Designing an antibody against a helix-turn-helix domain

How does an antibody grip a surface where charged arginines sit among small side chains and exposed loop backbone? Arginine offers both a positive tip and a long stem to pack against, while backbone needs hydrogen-bond partners at close range. The target here, a helix-turn-helix domain-containing protein from Actinomycetes, poses both problems. Nothing has been tested at the bench, so all structures and binding effects are computed.

Target sequence: MYHSAIKNLMPDARRQLASRLRAMRLARFLTQHDLSERSGLGRATIARIEAGVTAPRMRTVRALAQALDVAPGELVPDPESLWREGL

Starting antibody Fv: VH: EVQLVESGGGLVQPGGSLRLSCAASGYTFTGYPMNWVRQAPGKGLEWMGWIVGGDGSTIYADSVKGRFTFSLDTSKSTAYLQMNSLRAEDTAVYYCARDPNYNDGSYWGQGTLVTVSS VL: DIQMTQSPSSLSASVGDRVTITCKASQNVNDELAWYQQKPGKAPKALIYSADNLQSGVPYRFSGSGSGTDFTLTISSLQPEDFATYYCQQDHDLPLTFGQGTKVEIK

Structure prediction before any mutation:
């Protein structure tokens, strides 16, 4: 249910997340590998998110935000635009 | 229904070139990475890299970097694999596959055979 | 690159046997590990994603377990249609890499 809704929702939201993530990472002079090490996330996962082809789980967004020292809402200001409520 | 159909395989001489196609249908083509995977006769699977539809970003495995190029024609929902400077060790069945990281399954074409031989 | 090593490389088994295949990663891949089945002349078919999640339409006799570096695919009671080659694949780091495969043959 949850993954089906994510696949069909908000290509623009995925592209906006991709753009924000890349910008924040580059502003801190981090490679995708560096962000992978800081966040504990796989580099393949980070590459997919920055390419705009996946809607990350909420815990993935939290791990990225923590690694970048920002609030999760700076990466995803409107969670409903990226995920369906009630999952 | 998601379908991937590879084409363009055949016999080619060492040093030659060949272009493979992967025609996709049944899903939003630009919403998923397209992977290329090959399998030499009697051998295992080798991931060659991926291309993402929207911006065309690519990642190549070291074994093919510099000799092989991925591209897309989004108007035809088709991915291409350009292979140059082919060697005998490039003989394999070549698959296109939608990214396996998605929970709703993974989809593979039936493969197309490339034989590099004099 | 993360090397994936499967054991055994091949095995012979009878219908009804319990079959266990292992996959070891050269470094931590979290739970980002998939299992595939491939029959001769066919494309691979996904069985397991994220180490232990069964893909839709895959029989319950298949199960996966493990995290970090050590992973296992189990077939609880082998059926005639299960004679195939099985591959693990890590989906954690680039490049994505497969194990060398495990061929399950009829005894």
């Amino acid at each position: 249910m949850y993954h089906s809704a994510i696949k069909n929702l908000m290509p623009d939201a995925r592209r906006q997340l991709a753009s924000r993530l890349r910008a924040m990472r580059l502003a801190r002079f981090l490679t995708q590998h560096d962000l992978s090490e800081r966040s504990g996330l796989g580099r393949a996962t980070i590459a997919r998110i920055e390419a705009g082809v996946t809607a990350p789980r909420m815990r993935t967004v939290r791990a990225l935000a923590q690694a970048l020292d920002v609030a999760p809402g700076e990466l995803v200001p409107d969670p409903e635009s990226l995920w369906r409520e009630g999952l | 229904e998601v379908q991937l159909v590879e084409s363009g395989g055949g016999l080619v001489q060492p040093g030659g070139s060949l272009r493979l196609s992967c025609a996709a249908s049944g899903y939003t083509f630009t919403g998923y990475p397209m992977n290329w995977v090959r399998q030499a006769p009697g051998k295992g699977l080798e991931w060659m890299g991926w291309i993402v539809g929207g911006d065309g970003s690519t990642i190549y495995a070291d074994s093919v970097k510099g000799r092989f190029t991925f591209s897309l024609d989004t108007s035809k929902s088709t991915a291409y694999l350009q292979m140059n400077s082919l060697r005998a060790e490039d003989t394999a069945v070549y698959y296109c596959a939608r990214d396996p990281n998605y929970n709703d399954g993974s989809y593979w074409g039936q493969g197309t055979l490339v034989t590099v031989s004099s | 690159d993360i090397q994936m090593t499967q054991s055994p490389s091949s095995l012979s088994a009878s219908v009804g046997d319990r079959v266990t295949i292992t996959c070891k990663a050269s470094q931590n891949v979290n739970d980002e590990l998939a299992w595939y089945q491939q029959k001769p002349g066919k494309a691979p078919k996904a069985l397991i994603y994220s180490a232990d999640n069964l893909q839709s339409g895959v029989p319950y006799r298949f199960s996966g377990s493990g995290s970090g570096t050590d992973f296992t695919l189990t077939i609880s009671s082998l059926q005639p249609e299960d004679f195939a080659t099985y591959y693990c694949q890590q989906d954690h780091d680039l490049p994505l890499t497969f194990g060398q495969g495990t061929k399950v043959e009829i005894k």

Residues are numbered sequentially along each chain. Antibody residues are marked heavy-chain or light-chain, and the others belong to the target. Each round alters the template, meaning the best design so far, and is judged against it.

What happens when heavy-chain Asp99, in CDR-H3, changes to Asn? The change is predicted to diminish binding. The aspartate packs against the target's Arg48 and forms a salt bridge with it, whereas the neutral amide only grazes it. Light-chain Asp93 also stops packing on Arg43. In this setting, the negative charge seems useful.

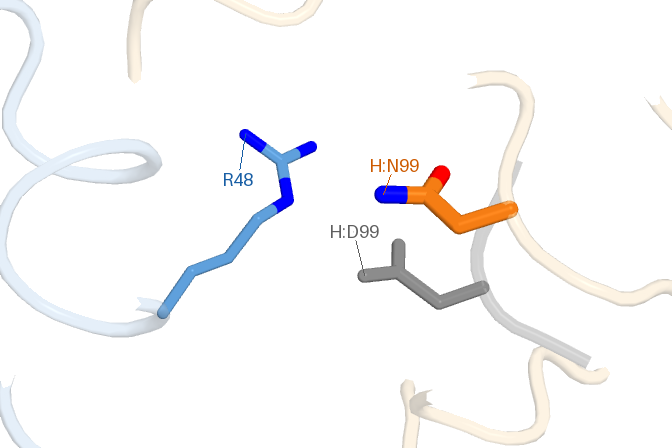
Heavy-chain Asp99 to Asn beside Arg48, with the old side chain gray, the new one orange and target residues blue. Here and below, any dashes link polar atoms that lie close in one sampled model; the description keeps to bonds found in a majority of the models.

How does the design respond to heavy-chain Tyr32 to Gly together with heavy-chain Asn101 to Ser? The pair is predicted to impair binding. Position 32, in CDR-H1, brushes Val53 either way, and position 101 loses a faint contact with Arg48. Such small differences do not explain the result.

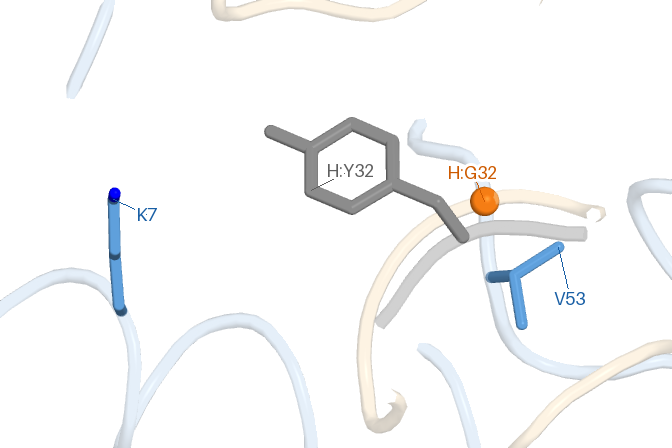
Heavy-chain Tyr32 to Gly, with the target's Lys7 and Val53.

What about heavy-chain Asn101 to Trp with light-chain His92 to Ile? This round is predicted to diminish binding sharply. The histidine, in CDR-L3, rests on Gly42 while its backbone hydrogen-bonds to the backbone of Arg43 and Ala44. The variant cannot be placed reliably on the target. A branched side chain might disturb that close fit, or tryptophan might be too bulky near Arg48.

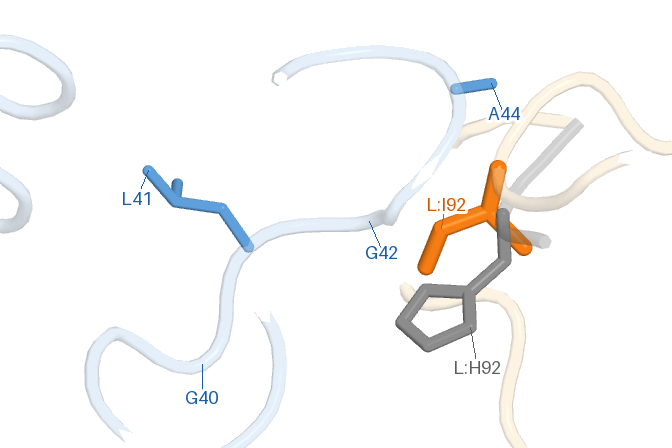
Light-chain His92 to Ile, with the target's Gly40, Leu41, Gly42 and Ala44.

What follows from heavy-chain Asn101 to Gln plus light-chain Asn30 to Tyr? Together they are predicted to impair binding. The longer glutamine reaches Arg48, packing and hydrogen-bonding there, but the tyrosine in CDR-L1 loses the asparagine's hydrogen bond to the Gly40 backbone. The antibody shifts, and light-chain Leu94 gains packing on Arg43 as light-chain Asp93 loses its salt bridge there. The losses apparently outweigh the gains.

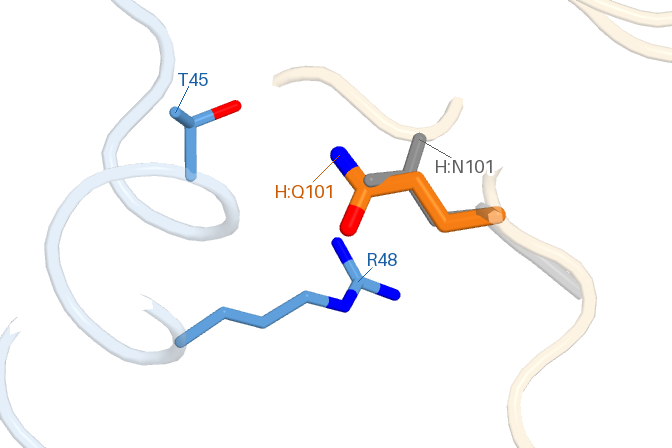
Heavy-chain Asn101 to Gln, with the target's Thr45 and Arg48.

What does light-chain His92 to Ser do by itself? It is predicted to diminish binding. Serine is too small to cover Gly42 as the histidine ring does, which may matter, but the modelled complex is too uncertain to show its contacts.

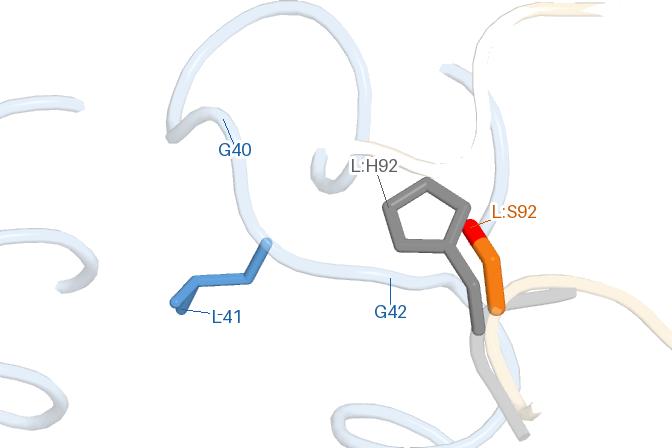
Light-chain His92 to Ser, with the target's Gly40, Leu41 and Gly42.

How do light-chain Asp91 to Glu and light-chain Leu96 to Glu fare together? These CDR-L3 changes are predicted to impair binding. Position 91 gives up its salt bridge with Arg48, while position 96, previously in light contact, takes one up and packs on Ala44. At Arg43, light-chain Leu94 gains packing but light-chain Asp93 loses both packing and salt bridge. The extra acid thus seems to relocate a charge pair while another is lost.

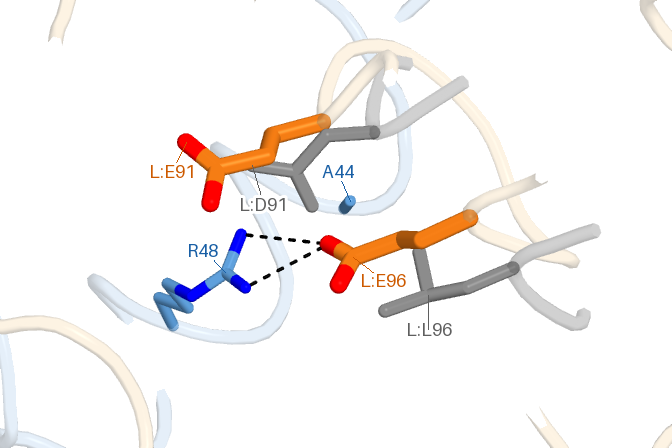
Light-chain Asp91 to Glu and Leu96 to Glu, with the target's Ala44 and Arg48.

What if heavy-chain Val52 and light-chain Asn30 both change to Asp? The combination is predicted to impair binding severely, and it yields no dependable pose. The valine, in CDR-H2, lies against Ala51 and Val53, a nonpolar patch where burying a charge would be costly. Aspartate also lacks the amide hydrogen that asparagine may donate to the Gly40 backbone. Either change could be responsible.

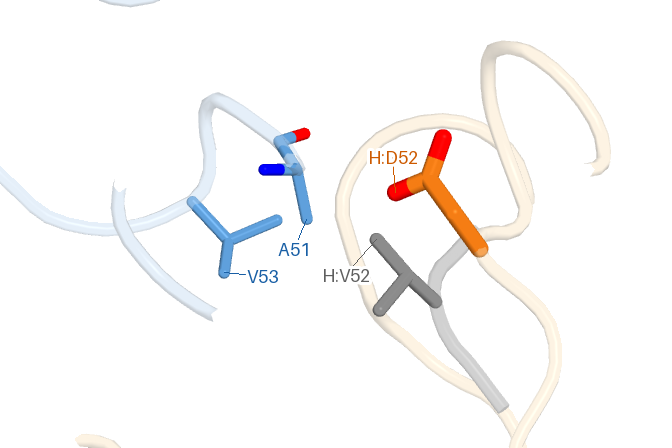
Heavy-chain Val52 to Asp, with the target's Ala51 and Val53.

Where does heavy-chain Asn101 to Gly with light-chain Asp93 to Tyr lead? It is predicted to diminish binding greatly, leaving the antibody's position unresolved. Tyrosine cannot reproduce the aspartate's salt bridge with Arg43, a plausible cause, although glycine could also loosen CDR-H3.

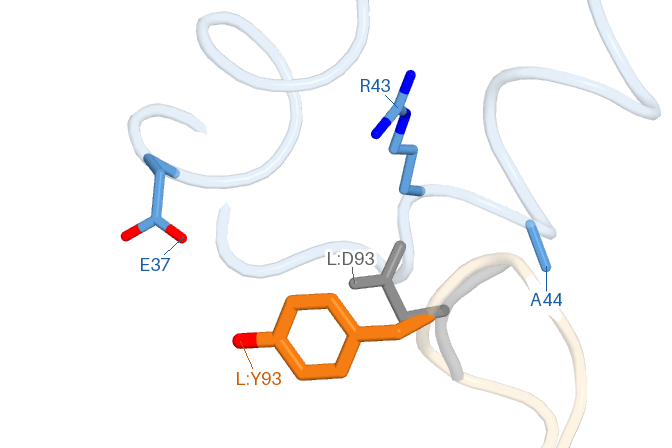
Light-chain Asp93 to Tyr, with the target's Glu37, Arg43 and Ala44.

What is the effect of heavy-chain Asn103 to Tyr? This CDR-H3 change is predicted to impair binding. The asparagine has no lasting contact with the target, and the larger ring merely skims Arg14 and Ala55. The contacts leave the decline unexplained.

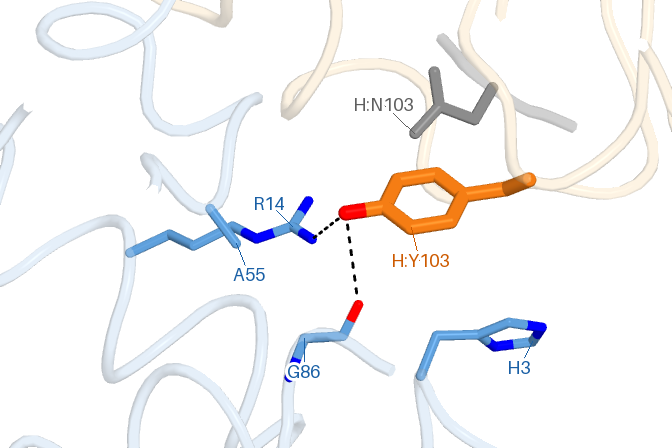
Heavy-chain Asn103 to Tyr, with the target's His3, Arg14, Ala55 and Gly86.

How does CDR-H1 take heavy-chain Gly31 to Pro and Tyr32 to Phe? The two are predicted to diminish binding. Position 31 loses its glancing contacts with Arg14 and Val53, while either ring at position 32 just reaches Val53. Proline may restrict the loop, but its effect cannot be separated from that of the missing hydroxyl.

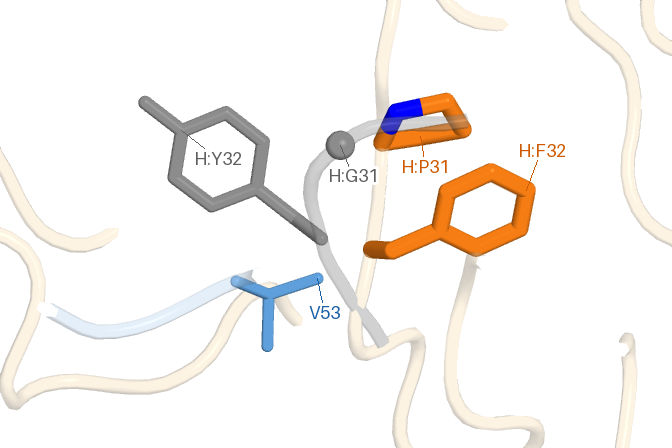
Heavy-chain Gly31 to Pro and Tyr32 to Phe near the target's Val53, with the old antibody laid onto the new pose.

What comes of heavy-chain Asp104 to Gly alongside light-chain Leu94 to Ala? The round is predicted to impair binding heavily, with no trustworthy pose. The aspartate, in CDR-H3, is only in marginal contact with Lys7, but the leucine packs on Ala44 and hydrogen-bonds through its backbone to Arg43. Shrinking it may remove needed support, though the glycine could contribute too.

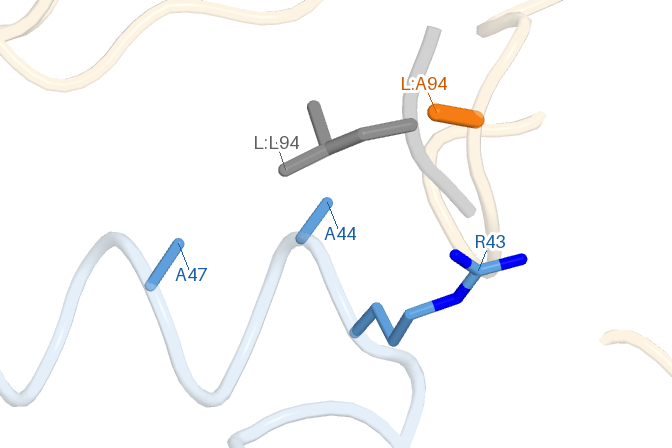
Light-chain Leu94 to Ala, with the target's Arg43, Ala44 and Ala47.

What happens when light-chain His92 to Ser is paired with light-chain Leu94 to Phe? The pair is predicted to boost binding, and it becomes the template. Phenylalanine keeps the backbone hydrogen bond to Arg43 and packs on that residue as well as Ala44. Serine retains the backbone bond to Ala44 but gives up the histidine's other contacts. As the antibody shifts, light-chain Asp31 forms a salt bridge with Arg59, light-chain Glu32 packs on Thr45 and heavy-chain Tyr32 packs on Val53. Light-chain Asp91 loses its salt bridge with Arg48, and heavy-chain Val52 leaves Ala51. Since the serine alone fares worse, the broad ring probably makes the difference, though it may depend on its smaller neighbor.

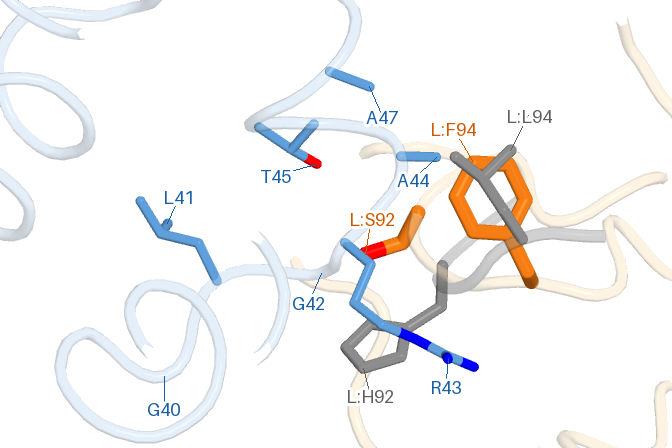
Light-chain His92 to Ser and Leu94 to Phe, with the target's stretch from Gly40 to Thr45 and its Ala47.

What does heavy-chain Asp99 to Arg do on this template? It is predicted to diminish binding drastically. A salt bridge with Arg48 gives way to a positive charge close to that same arginine, so repulsion is the likely reason. The pose moves, and heavy-chain Trp50 loses its packing on Ala44.

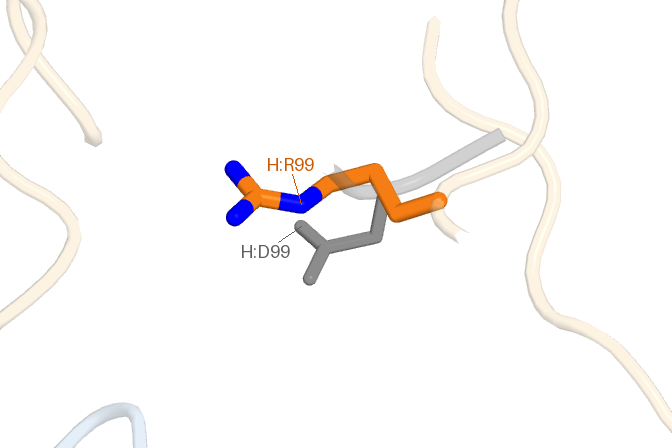
Heavy-chain Asp99 to Arg, with the old antibody laid onto the new pose and no target residue near enough to draw.

How about heavy-chain Tyr102 to Ile? Predicted binding is essentially unchanged, so the template stays. This CDR-H3 tyrosine packs on Arg48 and Val53, while isoleucine makes no consistent contact. Evidently a visible contact need not contribute much.

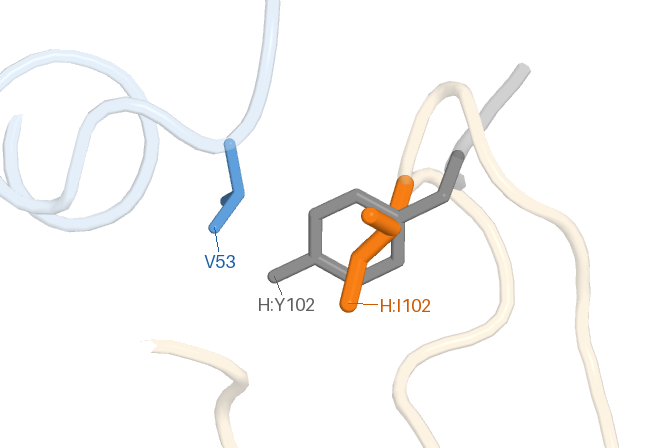
Heavy-chain Tyr102 to Ile near the target's Val53, with the old antibody laid onto the new pose.

What results from light-chain Asp91 to Gln? The change is predicted to improve binding and is carried forward. Both residues hydrogen-bond to Arg48 through their backbone. Packing on Arg48 is lost, as is that of heavy-chain Tyr32 on Val53, so the contacts do not account for the gain. Perhaps an aspartate that no longer forms a salt bridge is costlier to bury than a neutral amide.

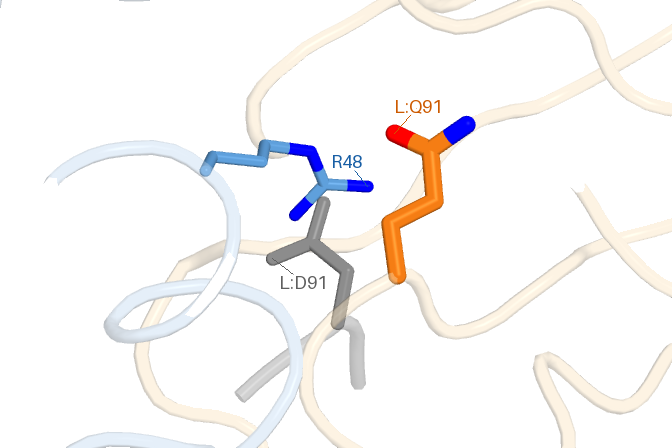
Light-chain Asp91 to Gln, with the target's Arg48.

What if heavy-chain Pro33 changes to Leu while heavy-chain Asp99 changes to Asn? Together they are predicted to boost binding, giving a new template. In CDR-H1, proline packs only on Val53, whereas leucine also reaches Arg48. Asparagine trades the Arg48 salt bridge for a hydrogen bond to the Val53 backbone. Heavy-chain Gly31 gains a backbone hydrogen bond to Arg14, heavy-chain Val52 returns to Ala51, and heavy-chain Asn103 packs on Gly86. The same asparagine is unfavorable in the starting design, so its value seems to depend on the leucine, the altered light chain, or both.

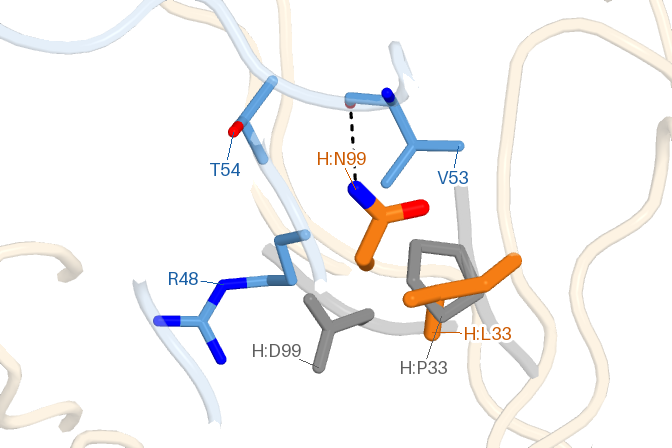
Heavy-chain Pro33 to Leu and Asp99 to Asn, with the target's Arg48, Val53 and Thr54.

How does the template respond to heavy-chain Thr30 to Ile with light-chain Asn53 to Glu? Binding is predicted to stay about level, and neither change is kept. Position 30 remains clear of the target. The glutamate, in CDR-L2, turns a faint contact with Arg57 into a salt bridge, while heavy-chain Asn103 loses its packing on Gly86. These effects may cancel.

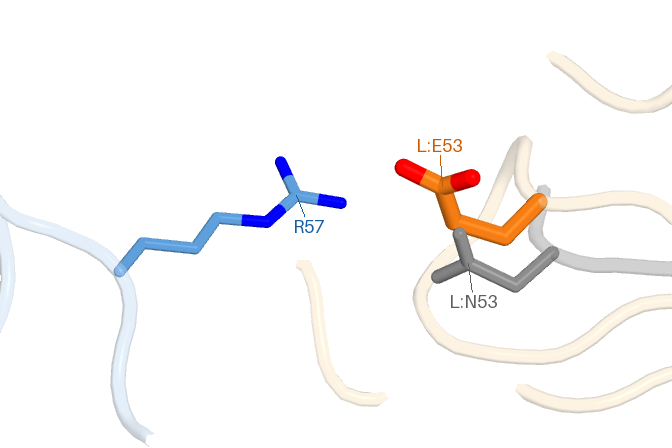
Light-chain Asn53 to Glu, with the target's Arg57.

What does light-chain Glu32 to Tyr bring? It is predicted to leave binding much the same, and the template stands. This CDR-L1 position still packs on Thr45 but exchanges its hydrogen bond there, and its salt bridge with Arg48, for a hydrogen bond to Thr60. Light-chain Ser92 and Asp93 add hydrogen bonds to the backbone of Gly42, Thr45 and Arg43, which may compensate.

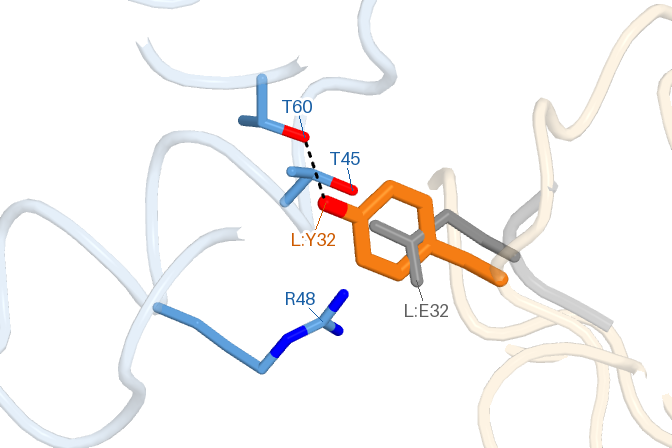
Light-chain Glu32 to Tyr, with the target's Thr45, Arg48 and Thr60.

The best design therefore carries heavy-chain Leu33 and Asn99 with light-chain Gln91, Ser92 and Phe94. Together these changes are predicted to improve binding greatly over the start, with a confidently modelled interface.

Final antibody Fv: VH: EVQLVESGGGLVQPGGSLRLSCAASGYTFTGYLMNWVRQAPGKGLEWMGWIVGGDGSTIYADSVKGRFTFSLDTSKSTAYLQMNSLRAEDTAVYYCARNPNYNDGSYWGQGTLVTVSS VL: DIQMTQSPSSLSASVGDRVTITCKASQNVNDELAWYQQKPGKAPKALIYSADNLQSGVPYRFSGSGSGTDFTLTISSLQPEDFATYYCQQQSDFPLTFGQGTKVEIK

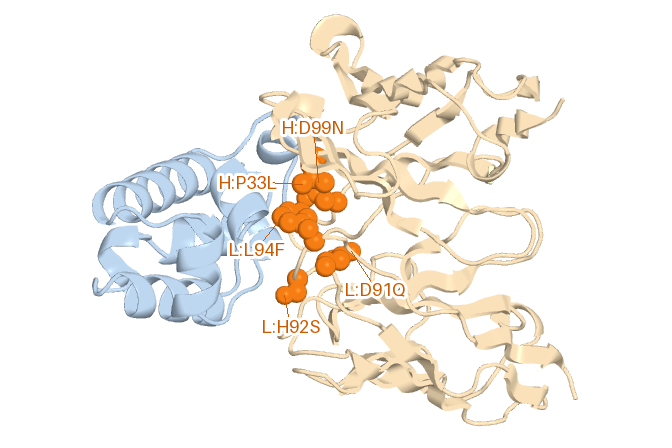
The whole final complex, with the target pale blue, the antibody pale orange and side chains that differ from the start as orange spheres.

For this target, the predictions favor a close fit of CDR-L3 against Arg43 and Ala44, with backbone hydrogen bonds, an acid at light-chain 93 and an aromatic ring at light-chain 94 accompanied by serine at 92. They favor nonpolar side chains at heavy-chain 33, 50 and 52 to cover Ala47, Arg48, Ala51 and Val53. In that setting, neutral amides suit heavy-chain 99 and light-chain 91, and light-chain 32 can be glutamate or tyrosine. The best design also keeps light-chain Asn30 at the Gly40 backbone, light-chain Asp31 against Arg57 and Arg59, and light-chain Asp52 against Arg57.

The predictions argue most clearly against a positive charge beside Arg48. On the weaker evidence of paired changes, they also discourage charging heavy-chain 52, shrinking light-chain 94, and replacing light-chain Asn30 or Asp93. Although the target is rich in arginine, they favor packing and well-placed hydrogen bonds over simply adding acids.